User: A tyrosine sits midway along a helix of my target, a bacterial Fic family protein, facing an 89-residue minibinder.

The target is MILLKVCKGEMSRQELMKKLKLKGRDNFNRLYLKPALKNQYLERTIADKPNSRLQKYRLTHLGKSLISYNHLRRSCSKRGELV

The starting binder is SRNRERILRLLERMVRELGKARSSEEARRAIKRVLREGIRELRRHGVSERAIEVFRHAGNIVEGLIVKHGMPPSSARNHMRAFIRIFRQ

Predicted starting complex, target first:
Amino acid sequence: MILLKVCKGEMSRQELMKKLKLKGRDNFNRLYLKPALKNQYLERTIADKPNSRLQKYRLTHLGKSLISYNHLRRSCSKRGELV
Amino acid sequence: SRNRERILRLLERMVRELGKARSSEEARRAIKRVLREGIRELRRHGVSERAIEVFRHAGNIVEGLIVKHGMPPSSARNHMRAFIRIFRQ
């Protein structure tokens, strides 16, 4: 969820890691990036060259929907409607 | 909270229906049924429309994955489980 929230437009791995204040590329890939791609919440902008140095990532329609769902749930919780 | 637990039970019912479904069409019908019946039940218990919309939104997303993206029921089930994990936070 936190990775999806920081993804604005198209962002490189390094830009995403900077927003999350993460330094370890391998941990970022394993814990955040690979799961988001596997679950199709995030997608590569250069699909035919997965290891391109120009690679960027963007939210899918599903990723945007998940953010919207979480926002609505949090709004209801803050209003006491789900307590 | 009773309203939270009611919505959780309905979301878990969707997970079970997706696990039973043998085709995308069977899964689609099951999700629509749980949505319709669940919204009626939540309204009957006085659950706010905003909280009902949380439930409706989750079901609509999963149905859309099946219909518009051709996602198999098992994959849709995994996404529904993720929605439940978020709901519990």
């Amino acid at each position: 969820m936190i990775l999806l929230k920081v993804c604005k437009g198209e962002m490189s791995r390094q830009e995403l890691m900077k927003k999350l204040k993460l330094k370890g590329r391998d941990n970022f890939n394993r814990l955040y990036l690979k799961p988001a791609l596997k679950n199709q919440y995030l997608e590569r902008t250069i699909a035919d060259k997965p290891n391109s140095r120009l690679q960027k990532y963007r939210l899918t329609h599903l990723g945007k929907s998940l953010i919207s769902y979480n926002h609505l749930r949090r709004s209801c919780s803050k209003r006491g409607e789900l307590v | 909270s009773r309203n939270r637990e009611r919505i959780l039970r309905l979301l878990e019912r969707m997970v079970r229906e997706l696990g039973k479904a043998r085709s995308s069409e069977e899964a689609r019908r099951a999700i629509k049924r749980v949505l319709r019946e669940g919204i009626r039940e939540l309204r009957r218990h006085g659950v706010s429309e905003r909280a009902i919309e949380v439930f409706r939104h989750a079901g609509n997303i999963v149905e859309g994955l099946i219909v518009k993206h051709g996602m198999p029921p098992s994959s849709a089930r995994n996404h529904m489980r993720a929605f439940i994990r978020i709901f519990r936070q």

Expert: Every structure and outcome here is computed, not measured. That tyrosine is target Y69. Binder helices 3 and 4 lie against its helix, while binder helix 1 reaches L82 in the target's tail.

User: Each step changes the binder template, meaning the best design so far. Does V54M impair binding?

Expert: Yes, predicted binding is impaired. Binder V54, in helix 3, nestles among target Y69, L72, R73 and C76. Methionine adds target L82, but binder I86 and F87 lose packing, so the longer chain may crowd its neighbors. Valine stays.

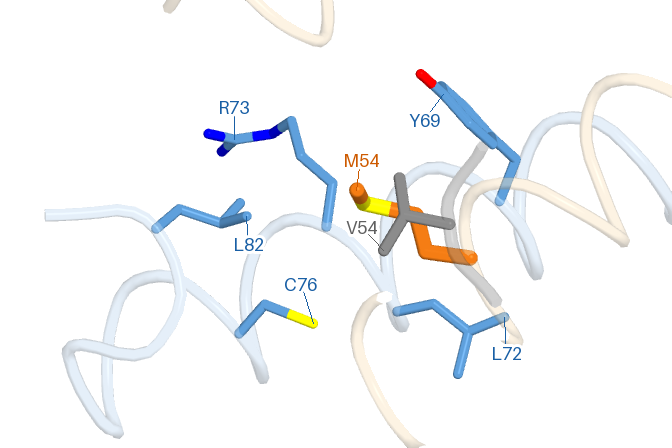
V54M beside target Y69, L72, R73, C76 and L82, with the old side chain gray, the new orange and target residues blue. In every panel, a dashed line is a polar contact in that particular model; the text counts only contacts that most of the models share.

User: Assume S48R+R50W+A51M were introduced. Is binding predicted to drop?

Expert: Yes, steeply, and no reliable bound structure emerges. In the template, binder loop residue S48 hydrogen-bonds to target E81, R50 forms a salt bridge with it, and A51 grazes the tail. The added bulk may not fit, though no single change can be blamed.

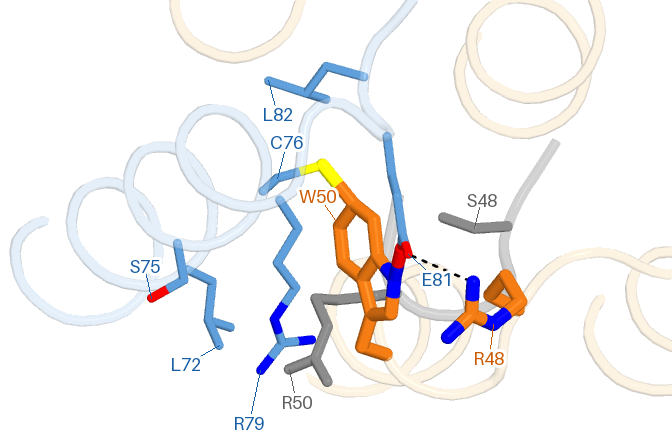
S48R and R50W near target C76, R79 and E81.

User: How does R50E+H57K change affinity?

Expert: It probably raises it, and this becomes the template. In helix 3, binder R50 sits near the like-charged target R79. Glutamate instead pairs with R79 and hydrogen-bonds to target S75, although it now faces negative E81. Binder K57 keeps histidine's hydrogen bond to target S68 and adds packing there. Either change could supply the gain.

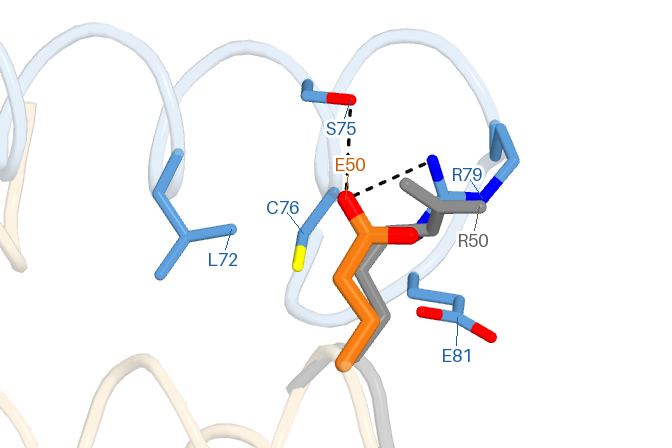
R50E near target S75, R79 and E81.

User: Does R4L compromise binding relative to the template?

Expert: Yes, in the prediction, so it is dropped. Binder R4, in helix 1, rests on target L82 near positive R73. Leucine keeps the packing and removes the like charge, which sounds helpful. Binder I86 slips off target M1, but the contacts offer no clear explanation.

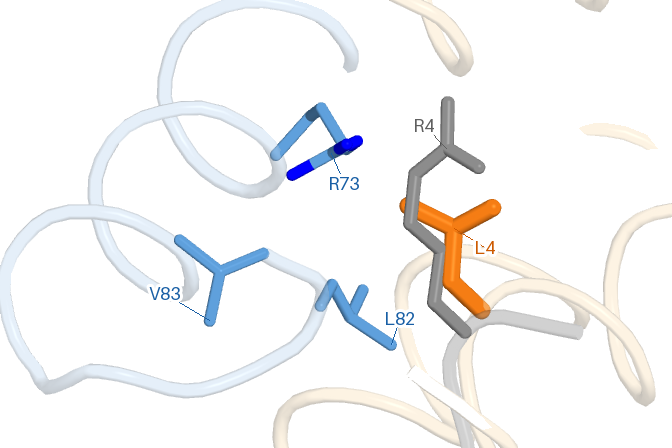
R4L near target R73, L82 and V83.

User: Does I7M+S48Y impair binding?

Expert: Yes, predicted binding suffers badly. Binder I7, in helix 1, packs against target L82, which methionine only brushes. Tyrosine at binder 48 trades the hydrogen bond to target E81 for packing. Both changes plausibly loosen the hold on the tail, and neither is kept.

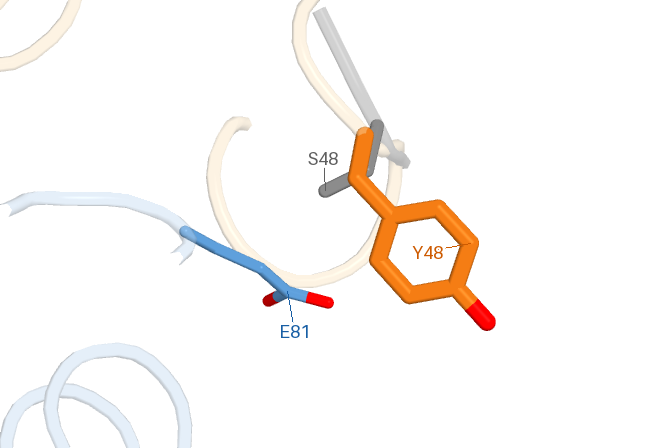
S48Y beside target E81.

User: Assume E53N+Q89E were introduced. Is binding predicted to drop?

Expert: No, it's predicted to stay about level, so the template stands. Binder N53 scarcely reaches target L72, where E53 packs, and the binder's terminal residue loses a backbone hydrogen bond to target R74. Binder K57 picks up L72, perhaps compensating.

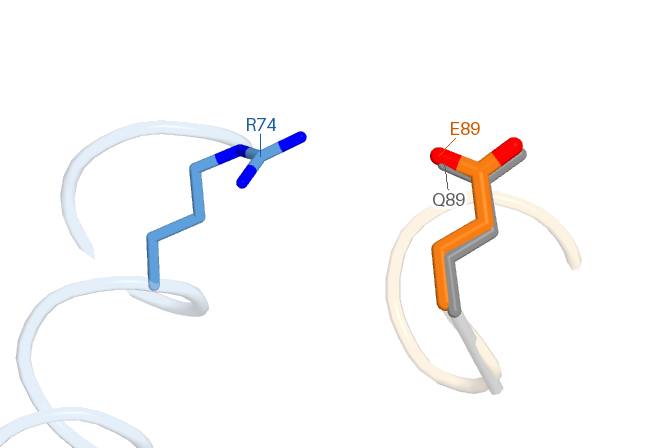
Q89E near target R74.

User: How does I7L+V54W change affinity?

Expert: It probably lowers it sharply, with no dependable bound model. Binder I7 normally meets target L82, and V54 fits against target Y69, L72 and R73. Given the methionine result, an oversized tryptophan is the likelier culprit, but I7L isn't tested alone.

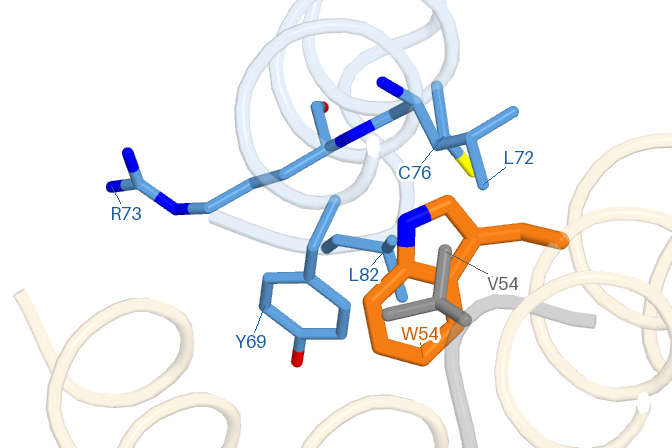
V54W among target Y69, L72, R73, C76 and L82.

User: Does E50Q+E53K compromise binding relative to the template?

Expert: No, it's predicted to roughly match it, and isn't adopted. Binder Q50 gives up the salt bridge to target R79 and the hydrogen bond to S75, while K53 lies on target L72 as glutamate does. Neither negative charge seems essential.

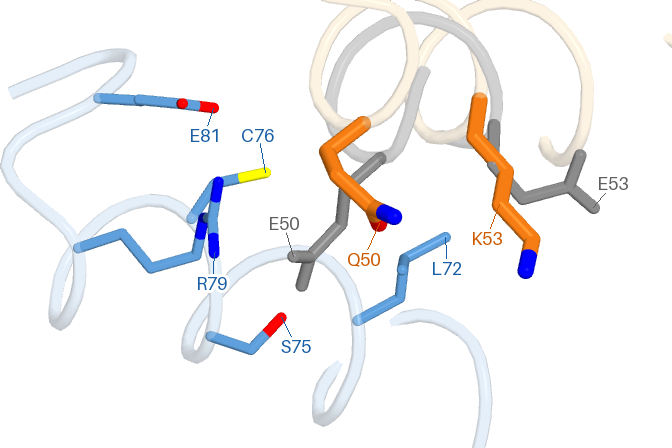
E50Q and E53K near target L72, S75 and R79.

User: Does L65R impair binding?

Expert: Yes, modelled binding is impaired, so the template stands. Binder L65, in helix 3, packs on target L62. Arginine does too, but its charge finds no partner, which may be costly beside a leucine. Binder E53 and K57 also lose packing.

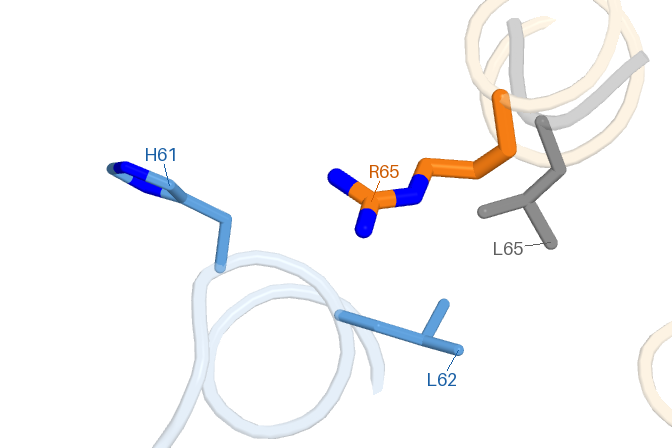
L65R beside target H61 and L62.

User: Assume E50K+L65Y+A82P were introduced. Is binding predicted to drop?

Expert: No, it's predicted to hold about level, and none is kept. Binder K50 retains the hydrogen bond to target S75 despite facing positive R79. Binder Y65 still covers target L62. In helix 4, A82 only skims target Y41, whereas proline packs on target L66. Gains and losses may cancel.

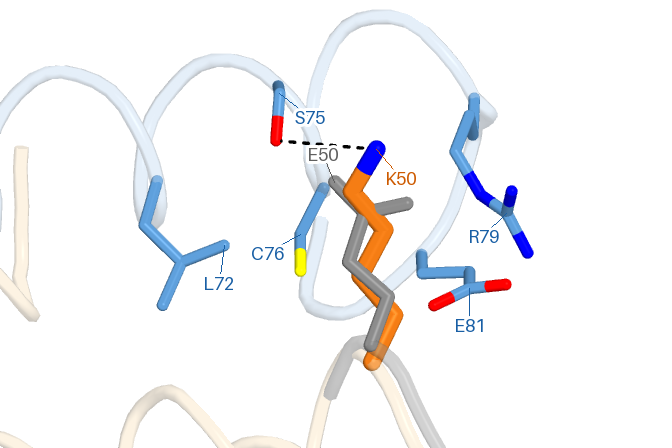
E50K near target L72, S75, C76 and R79.

User: How does F83I change affinity?

Expert: It probably lowers it. Binder F83, in helix 4, spans target L66 and Y69. Isoleucine keeps Y69 but loses L66, suggesting that the ring's reach matters on this hydrophobic patch. Phenylalanine stays.

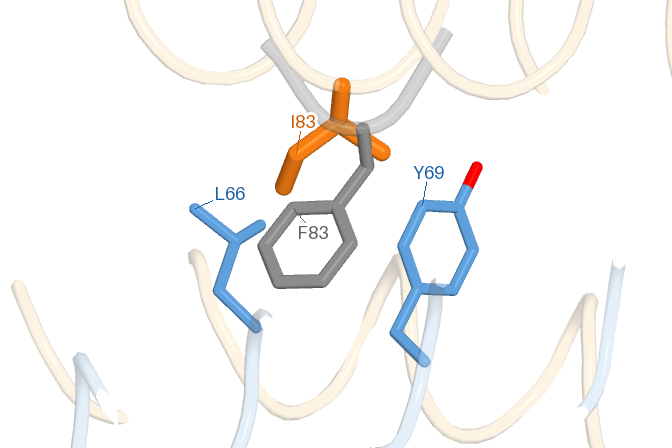
F83I beside target L66 and Y69.

User: Does I86R compromise binding relative to the template?

Expert: Yes, severely in the prediction, leaving no convincing complex. Binder I86, in helix 4, tucks against target M1, L66, Y69 and N70. A long, charged side chain probably cannot settle into this largely nonpolar hollow.

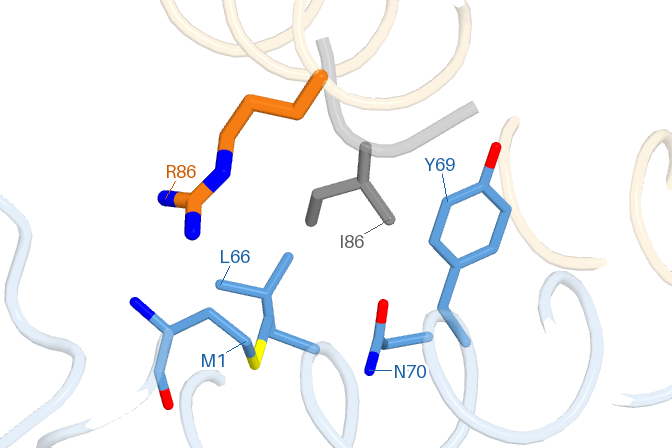
I86R laid onto the earlier design's pose, with target M1, L66, Y69 and N70.

User: Does I61V impair binding?

Expert: No, it's predicted to improve binding, and becomes the template. Both side chains pack on target S65 from helix 3. With valine, binder K57 gains target L72, H79 gains target L62, and V54 makes a backbone hydrogen bond to target Y69. Trimming a methyl group may let the helices settle differently.

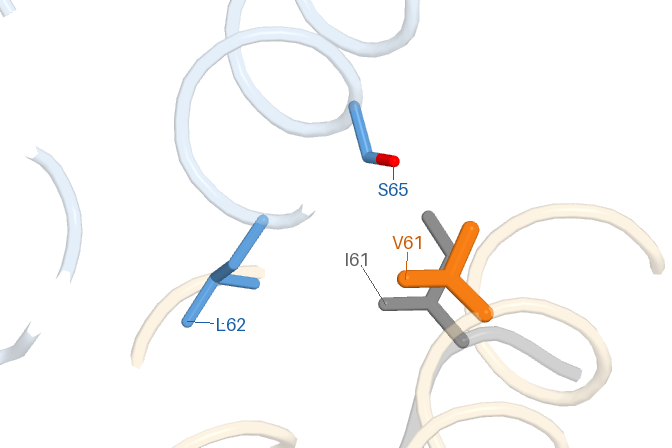
I61V near target L62 and S65.

User: Assume V61I+L65R+H79L were introduced. Is binding predicted to drop?

Expert: No, it's predicted to rise, and this becomes the template. Binder I61 returns to target S65. Binder R65 still packs on target L62 and now hydrogen-bonds to target Q40. In helix 4, L79 replaces histidine against L62.

This design differs from the earlier L65R variant only by H79L, so leucine helps when R65 is present, perhaps by giving L62 a more hydrophobic partner. Whether R65 itself adds anything remains open.

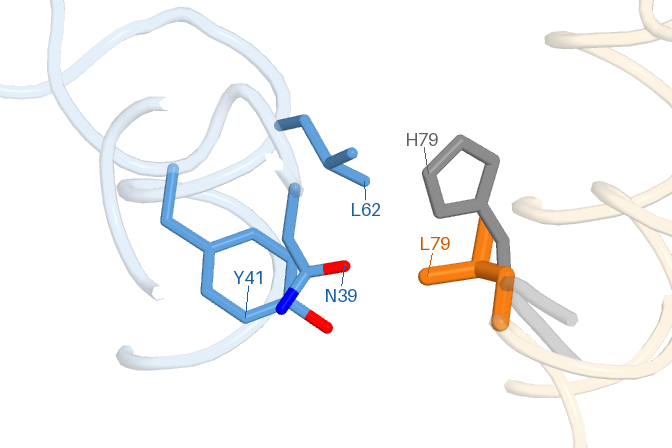
H79L near target N39, Y41 and L62.

User: How does S1I+A51I change affinity?

Expert: It probably lowers it a great deal. Binder S1 hydrogen-bonds, backbone to backbone, with target V83, while isoleucine there makes no lasting contact. Binder A51 packs on target L82, but I51 meets E81 instead. Binder I7 loses L82 and S48 loses its bond to E81, suggesting a displaced tail. Neither change is kept.

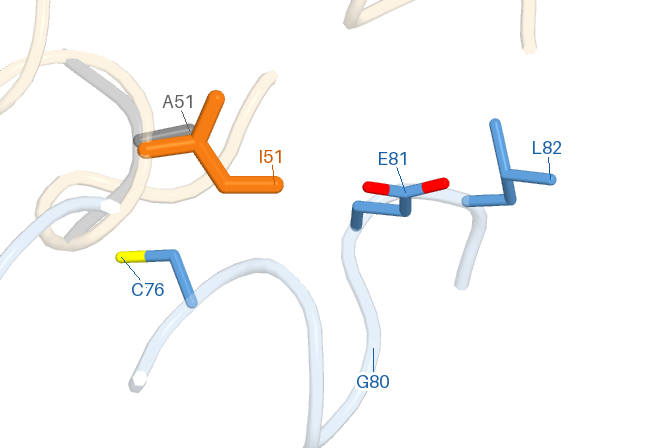
A51I near target C76, G80, E81 and L82.

User: Does R4L compromise binding relative to the present template?

Expert: No, this time it's predicted to about match it, and R4 stays. Leucine again keeps target L82 and removes the like charge near target R73, while binder F87 loses L82. The cost evidently depends on the background, but neither attempt shows a benefit.

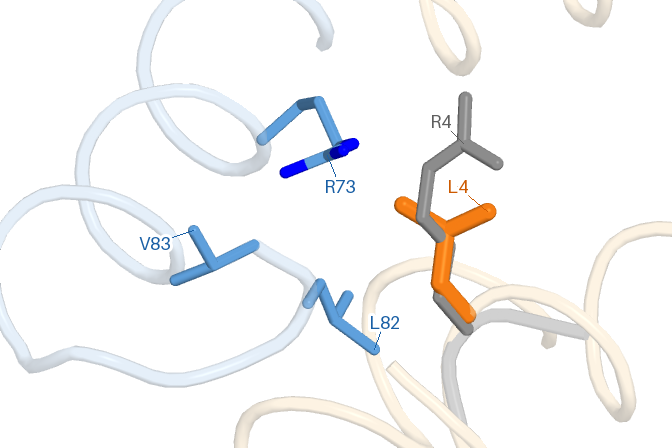
R4L in this template, near target R73, L82 and V83.

User: Does R4W+F87V impair binding?

Expert: Yes, predicted binding falls heavily. Binder F87, in helix 4, packs on target R73 and L82. Valine keeps the backbone hydrogen bond to R73 but shifts its packing to target Y69. Binder W4 spreads over target R73, C76 and L82, yet S1, I7 and V54 lose tail contacts. The new ring apparently cannot replace the old.

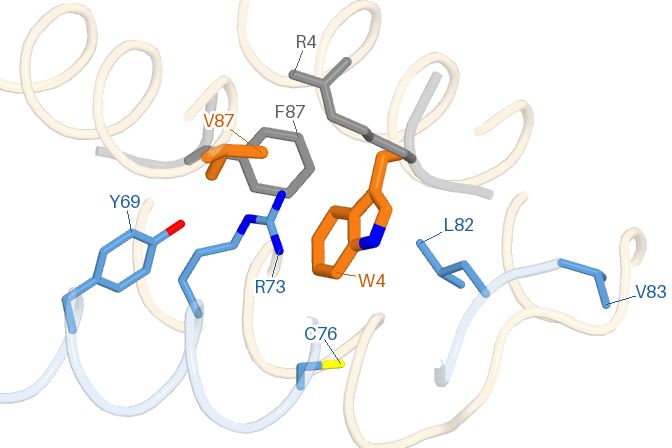
R4W and F87V near target Y69, R73, C76 and L82.

User: Assume R4K+F87Q were introduced. Is binding predicted to drop?

Expert: Yes, by a wide margin. Binder Q87 hydrogen-bonds to target Y69 but leaves R73 and L82. Binder K4 moves from L82 to target V83, and I7 and A51 lose L82 too. Both pairs that remove F87 fare badly, implicating its ring, though each also alters R4.

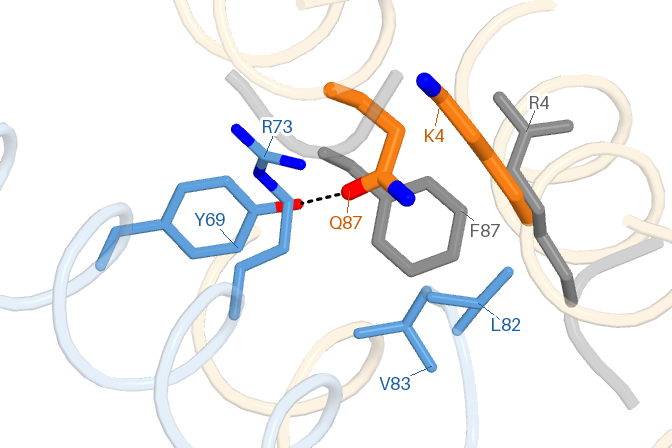
R4K and F87Q near target Y69, R73, L82 and V83.

User: Which design is best overall?

Expert: The template carrying R50E+H57K+L65R+H79L, with I61 restored. It is predicted to bind far better than the start, through a confidently modelled interface.

Its sequence is SRNRERILRLLERMVRELGKARSSEEARRAIKRVLREGIRELRRHGVSEEAIEVFRKAGNIVEGRIVKHGMPPSSARNLMRAFIRIFRQ

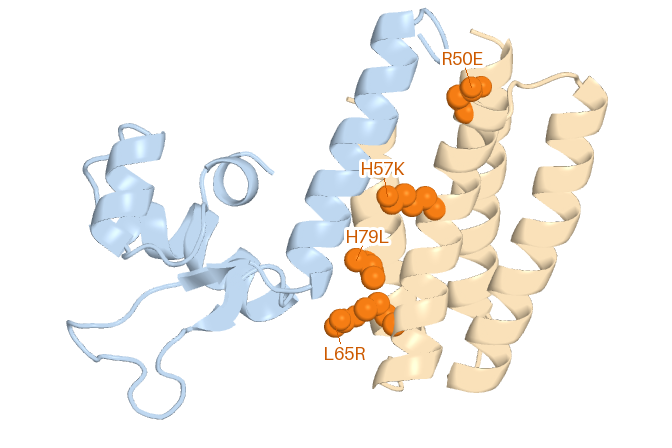
The whole final complex, target pale blue and binder pale orange, with side chains that differ from the start as orange spheres.

User: What does this target want from a binder?

Expert: The predictions favor a close hydrophobic fit around target Y69: compact valine at binder 54, phenylalanine at 83 reaching target L66, and isoleucine at 86 in the hollow by target M1 and N70. They also appear to favor holding the tail, with binder F87, I7 and a small A51 gathered around target L82, S48 bonded to target E81, and S1 paired with target V83.

At target L62, they favor leucine at binder 79 alongside R65, whose tip reaches target Q40. Binder K57 suits target S68, though its benefit is never isolated, and either valine or isoleucine can serve at binder 61. Binder 50 and 53 seem tolerant of charge, and the final model lacks the salt bridge to target R79.

The predictions argue against extra bulk at binder 54, arginine at 86 and isoleucine at 83. From combined changes only, they also discourage enlarging binder 48 or 51 and giving up the ring at 87.